# Shaping a minibinder for a putative RNA-binding Zn ribbon-like protein

A histidine stands among the leucines, alanines and methionine of a largely nonpolar helical surface on our target, a putative RNA-binding Zn ribbon-like protein from Actinomycetes. Facing it is a helical minibinder of 65 residues.

Target sequence, possibly one domain of the protein: MARFSHIAGDVALDLINTVEWRLSDEDREEDLNDFGDVMAWCLESALIHNEEAKALQVPPGEAATEHAKVLALREALYGALFTDDADAGQVITDELHQALTAATYTPAADGWRWHDRTLTPATPRHRIARSIMALLARSDLDRLHQCEDAHCGWVFLDTSRAHNRRWCVTKDCGDRNRSRAYYARQKTGK

Starting binder: SRFLALLKSLDPEGRKYFVEMMVLALNLEQLERVYQILFEQSGGDSQVERIYQYFKEEFERRERQ

Here is the predicted structure of the unmutated complex.
């Protein structure tokens, strides 16, 4: 079983979902507690391959710095898409500029792709930034939705045919909220 | 947010213009050049103008900081 949730329909959105119960001050939990967790998430998300992870030597100070920067980038993405954070768009832009400066655009078997010049401690963050670029260019971005549970805060692309998916699927948020609404109507609908 | 409101207003081609302008424009001077190129290439698509205004406001806001 995967350690992290991958239900958002896009890897950049899955990153947002590494915060559990984001909208609850009491229950909010961080899933990425150090750089090792960032690497584990990148491996599960296929942003970093096993041989790259083995080759990557990250000094402890740089590991802490990169961990903090990945979390800041995650929160900037959430802020840009779901809140009124005026600075979030520039954080994303700056991170993308850094990622693209560190890469080359080269031919590959299936077209053209960004290729990192070298593996560095910043490579996970750069690949995340490029994933954000891909998210923003998606043809179906208008399907972006946040779970309507008051506490969940998870996000996803609603790929349902009726465009009516209101809740995430992993935490039974739909069942809890339908039950809560039913009992509230029973009490107030006298 | 202004960011999300803009993205929701764009169709798929508009989102490609958004990413291109974001990537290519490091300052106001470059933004003007990228805007002119994309506006002409798109045949005067109003989405390109909306994207330009978003980034112009962002650069101007940062100059005041």
């Amino acid at each position: 079983m995967a350690r992290f949730s991958h239900i958002a329909g896009d890897v950049a959105l899955d990153l947002i979902n590494t915060v559990e119960w984001r909208l609850s001050d009491e229950d909010r939990e961080e899933d990425l507690n150090d750089f090792g967790d960032v690497m584990a998430w990148c491996l599960e998300s296929a942003l970093i391959h096993n041989e790259e992870a083995k080759a990557l030597q990250v000094p402890p100070g740089e590991a802490a710095t990169e961990h903090a920067k990945v979390l800041a980038l995650r929160e900037a993405l959430y802020g840009a898409l779901f809140t009124d954070d005026a600075d979030a768009g520039q954080v994303i832009t700056d991170e993308l500029h850094q990622a693209l400066t560190a890469a080359t655009y080269t031919p590959a078997a299936d077209g053209w792709r960004w290729h990192d010049r070298t593996l560095t401690p910043a490579t996970p963050r750069h690949r995340i930034a490029r994933s954000i670029m891909a998210l923003l260019a998606r043809s179906d971005l208008d399907r972006l939705h946040q779970c309507e549970d008051a506490h969940c805060g998870w996000v996803f692309l609603d790929t349902s045919r009726a465009h009516n998916r209101r809740w995430c699927v992993t935490k039974d948020c739909g069942d809890r909220n339908r039950s809560r609404a039913y009992y509230a109507r029973q009490k107030t609908g006298k | 947010s202004r960011f999300l409101a803009l993205l929701k207003s764009l169709d798929p081609e508009g989102r490609k213009y958004f990413v291109e302008m974001m990537v290519l424009a490091l300052n106001l001077e470059q933004l003007e050049r990228v805007y002119q190129i994309l506006f002409e290439q798109s045949g005067g698509d109003s989405q390109v103008e909306r994207i330009y205004q978003y980034f112009k406001e962002e650069f101007e806001r940062r100059e005041r900081q």

All structures and binding changes here come from computer prediction, with none measured in the lab. Each variant is built from the best design so far and compared with it. Mutations always refer to the binder.

## 1. L7R + R15F + R62Y

L7, in the binder's first helix, rests against the target's L141. R15, in the second helix, also touches L141 and forms hydrogen bonds to the target backbone at R138 and S139. R62, in the fourth helix, lies against the target's Q90.

Together, the mutations are predicted to impair binding severely, and the starting design stays. The variant has no reliable bound structure. Arginine at position 7 would put a charge beside a nonpolar leucine, and phenylalanine cannot donate the hydrogen bonds of R15. Either could contribute, but no single mutation can be blamed.

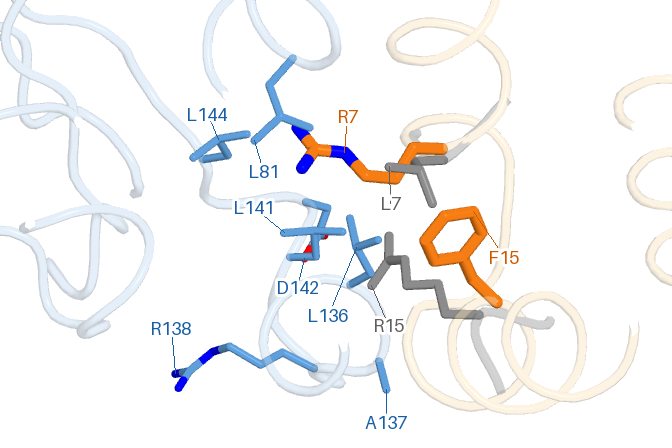
L7R and R15F, with the variant laid onto the earlier design's pose near target L81, L136, R138 and L141, showing old side chains in gray, new ones in orange and target residues in blue. The close-ups each come from a single predicted structure, whose polar contacts are dashed; some don't hold up in repeat predictions, and the text doesn't count them.

## 2. K16E

K16, in the binder's second helix, has no lasting contact with the target. Glutamate reverses its charge.

The change is expected to reduce affinity and is dropped. The model no longer places the binder with confidence, a result that the contacts of K16 do not explain.

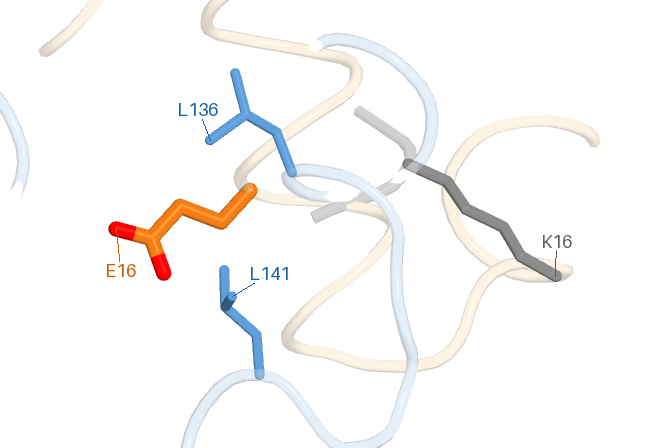
K16E, with the variant laid onto the earlier design's pose, shown with target L136 and L141.

## 3. S1L + F3M + I51V

The binder's S1 forms hydrogen bonds with the target at A80, T83 and D84. F3, in the first helix, sits against the target's A80, L81, G89 and L136. I51, in the fourth helix, has no regular partner on the target.

This combination is predicted to improve binding, and all three mutations are carried forward. Yet L1 and V51 make no steady contact, and M3 keeps only A80. A flexible methionine might let the helix settle more easily than a bulky ring does, but the contacts do not account for the gain, and the credit belongs to the set.

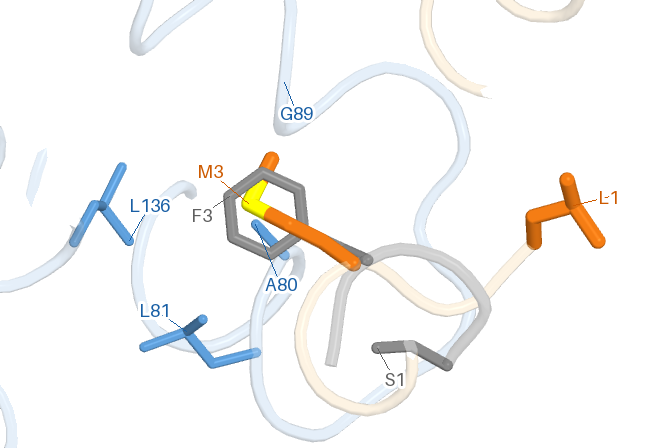
S1L and F3M, with the old binder laid onto the new pose, near target A80, L81, G89 and L136.

## 4. V23E

V23, in the binder's second helix, presses against the target's L100.

Glutamate here is predicted to impair binding, so valine stays. No dependable pose emerges for the variant. A likely reason is that a carboxylate set against leucine must give up water without finding a polar partner in return.

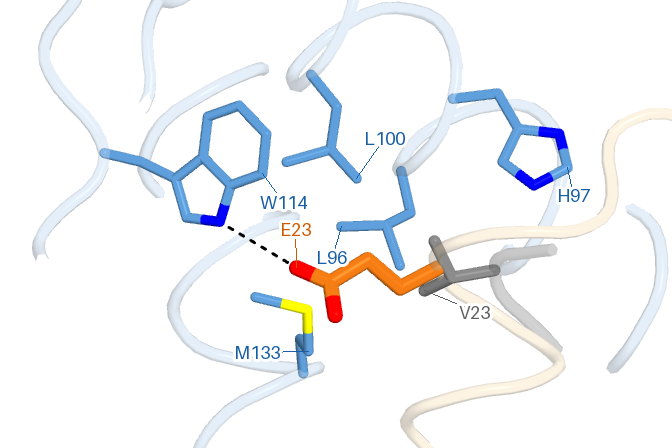
V23E near target L96, H97, L100, W114 and M133.

## 5. V19L

A helical turn earlier, the binder's V19 fits against the target's M133, L136 and A137. Leucine is similarly nonpolar but longer.

Affinity is expected to fall, and the mutation is discarded. L19 keeps L136 and A137 but loses M133. The binder's P12 also loses the target's S139, and its R15 loses the side-chain contact with L141. New contacts, from binder M3 to target L136 and binder E58 to target G89 and Q90, evidently do not compensate. The extra bulk probably shifts the helix, so shape seems to matter here as well as hydrophobicity.

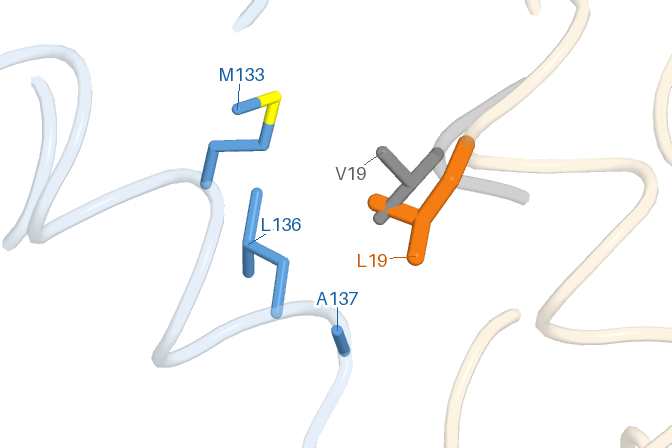
V19L near target M133, L136 and A137.

## 6. F18H

F18, also in the binder's second helix, only grazes the target's L136. Histidine offers a smaller, more polar ring.

The model predicts impaired binding, and F18 is kept. H18 grazes L136 too, while the binder's M3 and E58 pick up the target's L136 and G89, respectively. These contacts give no clear explanation. Phenylalanine may support the binder's own fold or help shield the nonpolar interface from water.

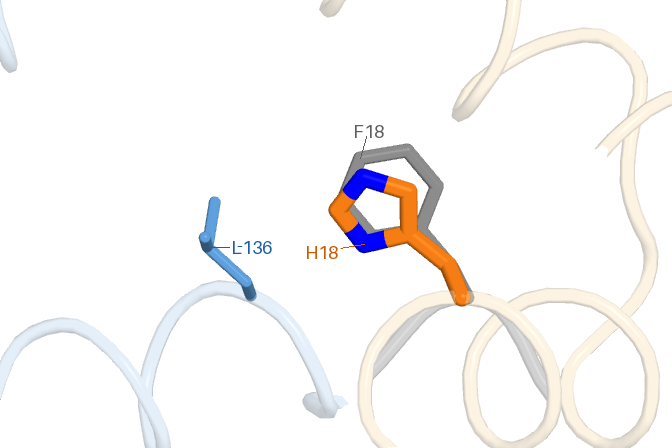
F18H beside target L136.

## 7. L26R

L26, in the loop after the binder's second helix, leans on the target's histidine, H97.

Arginine is expected to enhance affinity, and L26R joins the best design so far. R26 still lies against H97, with no new hydrogen bond or salt bridge. Its long side chain and flat guanidinium group may cover the ring well while tolerating water better than leucine does.

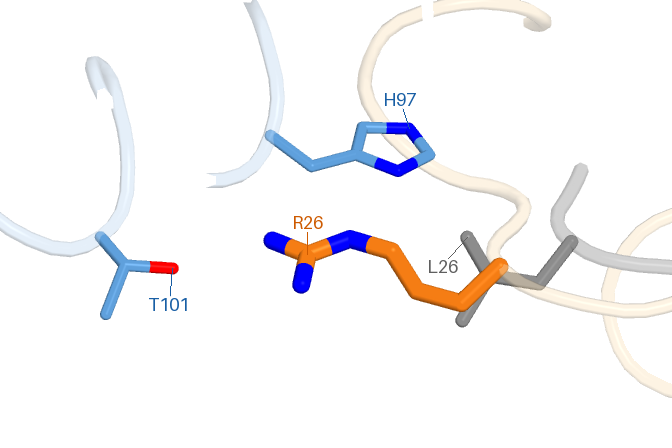
L26R near target H97 and T101.

## 8. K16E

The charge reversal is now made in a binder carrying S1L + F3M + I51V + L26R. K16 still has no steady contact with the target.

This time predicted binding is essentially unchanged, and lysine stays. E16 does not engage the target either. The earlier penalty therefore seems to depend on the surrounding design, perhaps because the starting pose was easier to unsettle.

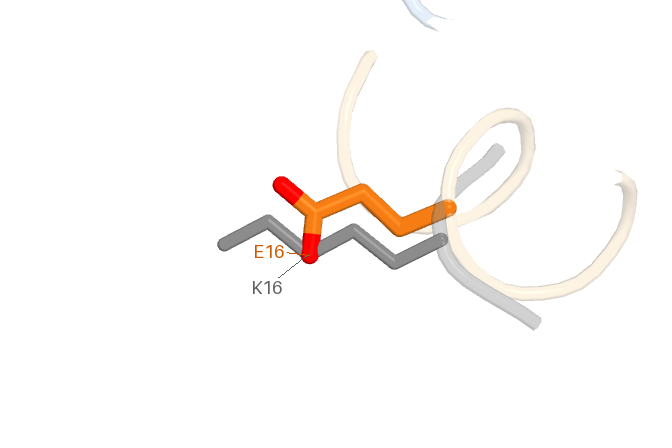
K16E, with no target residue close enough to be drawn.

## 9. R26H

The binder's R26 rests against the target's H97. Histidine is shorter and mostly uncharged at neutral pH.

Expected affinity holds about level, so R26 remains. H26 preserves the contact with H97. Since arginine and histidine fare alike, and arginine outperforms leucine, a flat polar group may matter more here than a full positive charge.

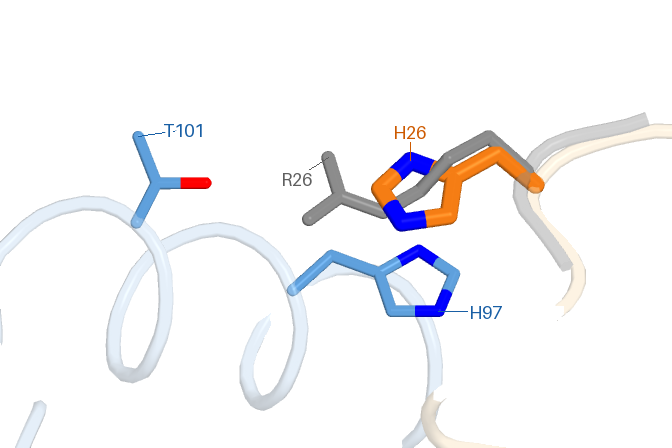
R26H near target H97 and T101.

## 10. D11T

D11 lies in the loop between the binder's first two helices and has no persistent target contact.

Threonine is predicted to improve binding and is carried forward. T11 makes no steady contact either, so any benefit is presumably indirect. It might adjust the start of the second helix, or remove a negative charge from the general neighborhood of the target's D140 and D142.

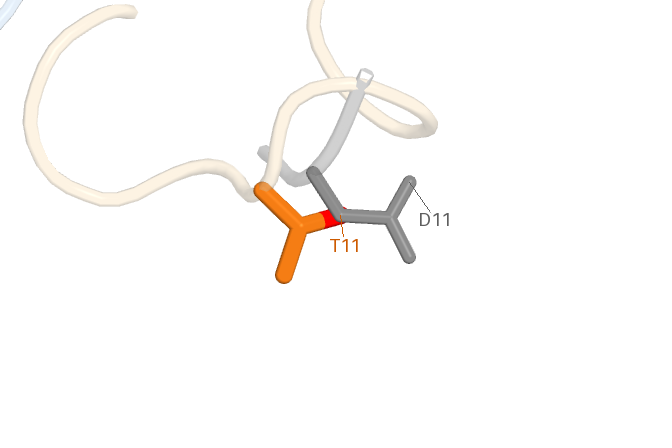
D11T, with no target residue close enough to be drawn.

## 11. L4F

L4, in the binder's first helix, nestles against the target's L81 and L144.

The larger side chain leaves predicted binding about the same and is not adopted. F4 keeps both partners and also reaches the target's L141. However, the binder's K8, P12 and V19 lose the target's D142, S139 and L136, respectively. The ring appears to fit at the price of contacts elsewhere.

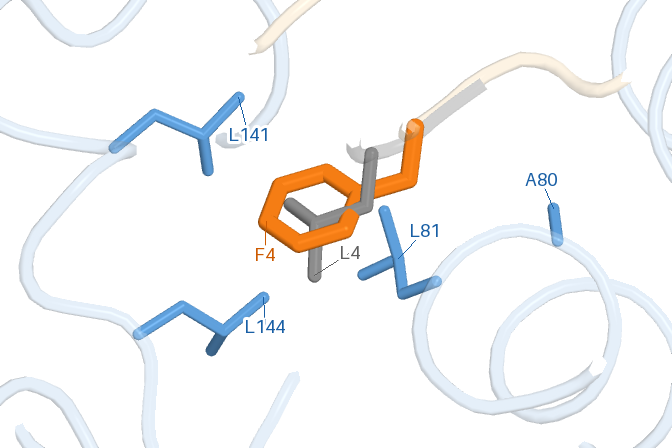
L4F near target A80, L81, L141 and L144.

## 12. R62H

In the best design so far, the binder's R62 lies along the target's Q90 and forms a salt bridge with the target's D94.

No appreciable change in affinity is expected, and arginine is retained. H62 only brushes Q90 and lacks the salt bridge. That ion pair probably contributes little, as is common where water competes for both charges.

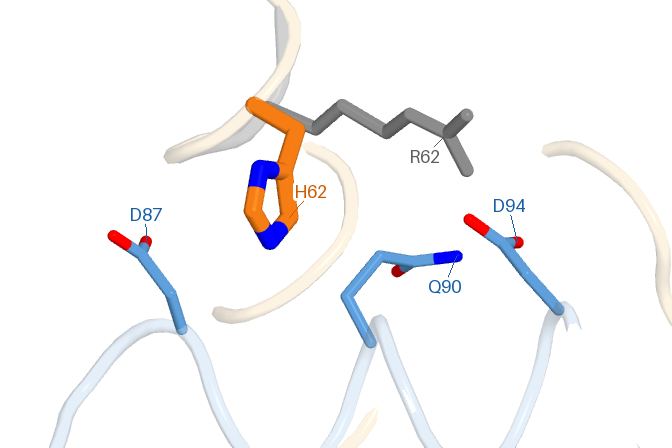
R62H near target D87, Q90 and D94.

## 13. L1S

The binder's L1 now makes a backbone-to-backbone hydrogen bond with the target's T83. This mutation restores the original serine.

The reversal is predicted to improve binding and is kept. S1 touches the target's L81 and forms hydrogen bonds to the backbone of A80 and L81. Elsewhere, the backbone of binder V23 gains a hydrogen bond to target H97, and binder R62 trades its D94 salt bridge for a hydrogen bond to target Q90.

A small polar residue seems well suited to these backbone groups. The result also suggests that the gain in variant 3 came from F3M, I51V or both, although the binder has changed since then.

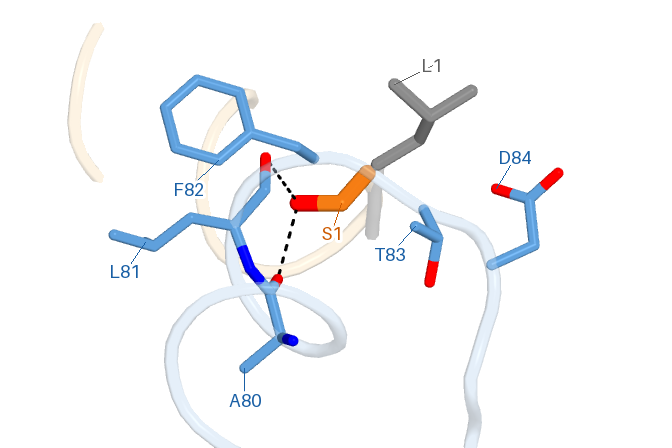
L1S near target A80, L81, F82, T83 and D84.

## 14. R2K

R2, in the binder's first helix, has no consistent target partner. Lysine preserves its positive charge.

Predicted binding stays much the same, and R2 remains. K2 also makes no steady contact. The binder's E58 gains a hydrogen bond to the backbone of target Q90, while the binder's R61 loses its salt bridge with target D87. These shifts may cancel out, or both may be minor.

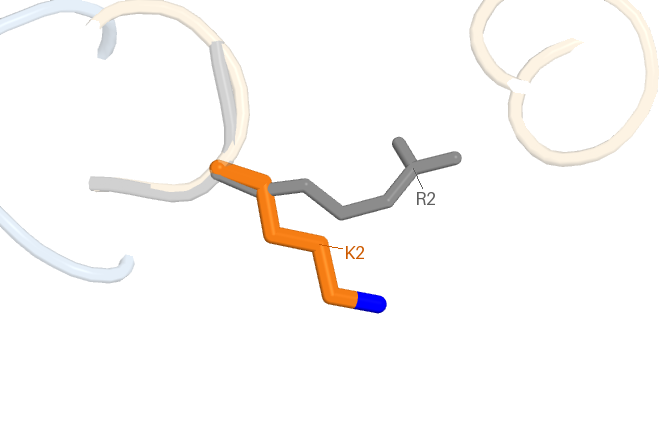
R2K, with no target residue close enough to be drawn.

## 15. E63A

E63, near the end of the binder's fourth helix, makes no lasting contact with the target.

Alanine is expected to leave affinity roughly unchanged and is not carried forward. A63 likewise has no target partner, though the binder's R61 no longer rests against the target's A86. Position 63 probably has little role in recognition.

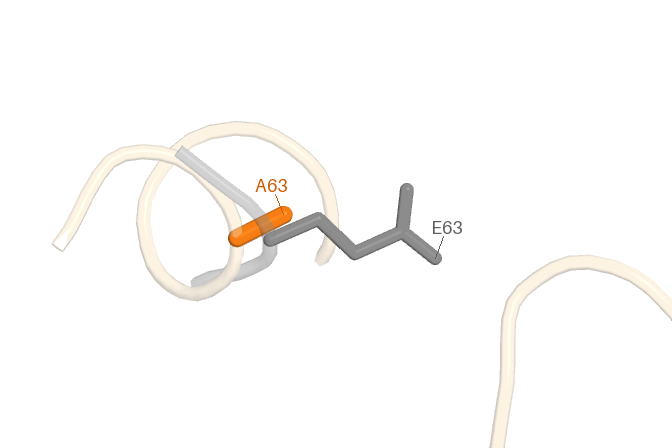
E63A, with no target residue close enough to be drawn.

## What this target wants from a binder

The best design overall comes from variant 13. It differs from the start by F3M + D11T + L26R + I51V and is predicted to bind far better, with a confidently modelled interface.

Final binder: SRMLALLKSLTPEGRKYFVEMMVLARNLEQLERVYQILFEQSGGDSQVERVYQYFKEEFERRERQ

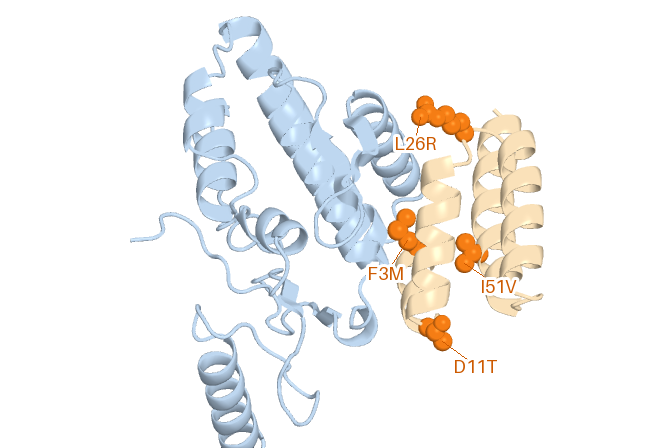
The whole final complex, with the target in pale blue, the binder in pale orange and the side chains that differ from the start as orange spheres.

The predictions favor a closely fitted nonpolar center. On the binder's second helix, V19 meets the target's M133, L136 and A137, M22 meets T93, L96 and L136, and V23 meets L96 and L100. On the first helix, M3, L4 and L7 cover the target's A80, L81, L141 and L144. Position 19 does best with the compact valine, whereas position 4 accepts leucine or phenylalanine.

Around this center, the modelled interface uses polar groups. The target's H97 forms hydrogen bonds with the binder backbone at M22 and V23, and suits arginine or histidine at position 26. Serine is favored over leucine at position 1. The binder's R15 bonds to the target backbone at R138 and S139, and its K8 to that at L144, although neither is tested alone. The binder's R61 and R62 reach the target's D87 and Q90, but their salt bridges appear dispensable. Away from direct contact, threonine is preferred to aspartate at position 11.

The predictions argue against a negative charge at position 23, a longer side chain at 19, histidine in place of F18, and the combination L7R + R15F + R62Y. They favor keeping the nonpolar center snug and uncharged, with polar side chains beside the target's histidine and exposed backbone.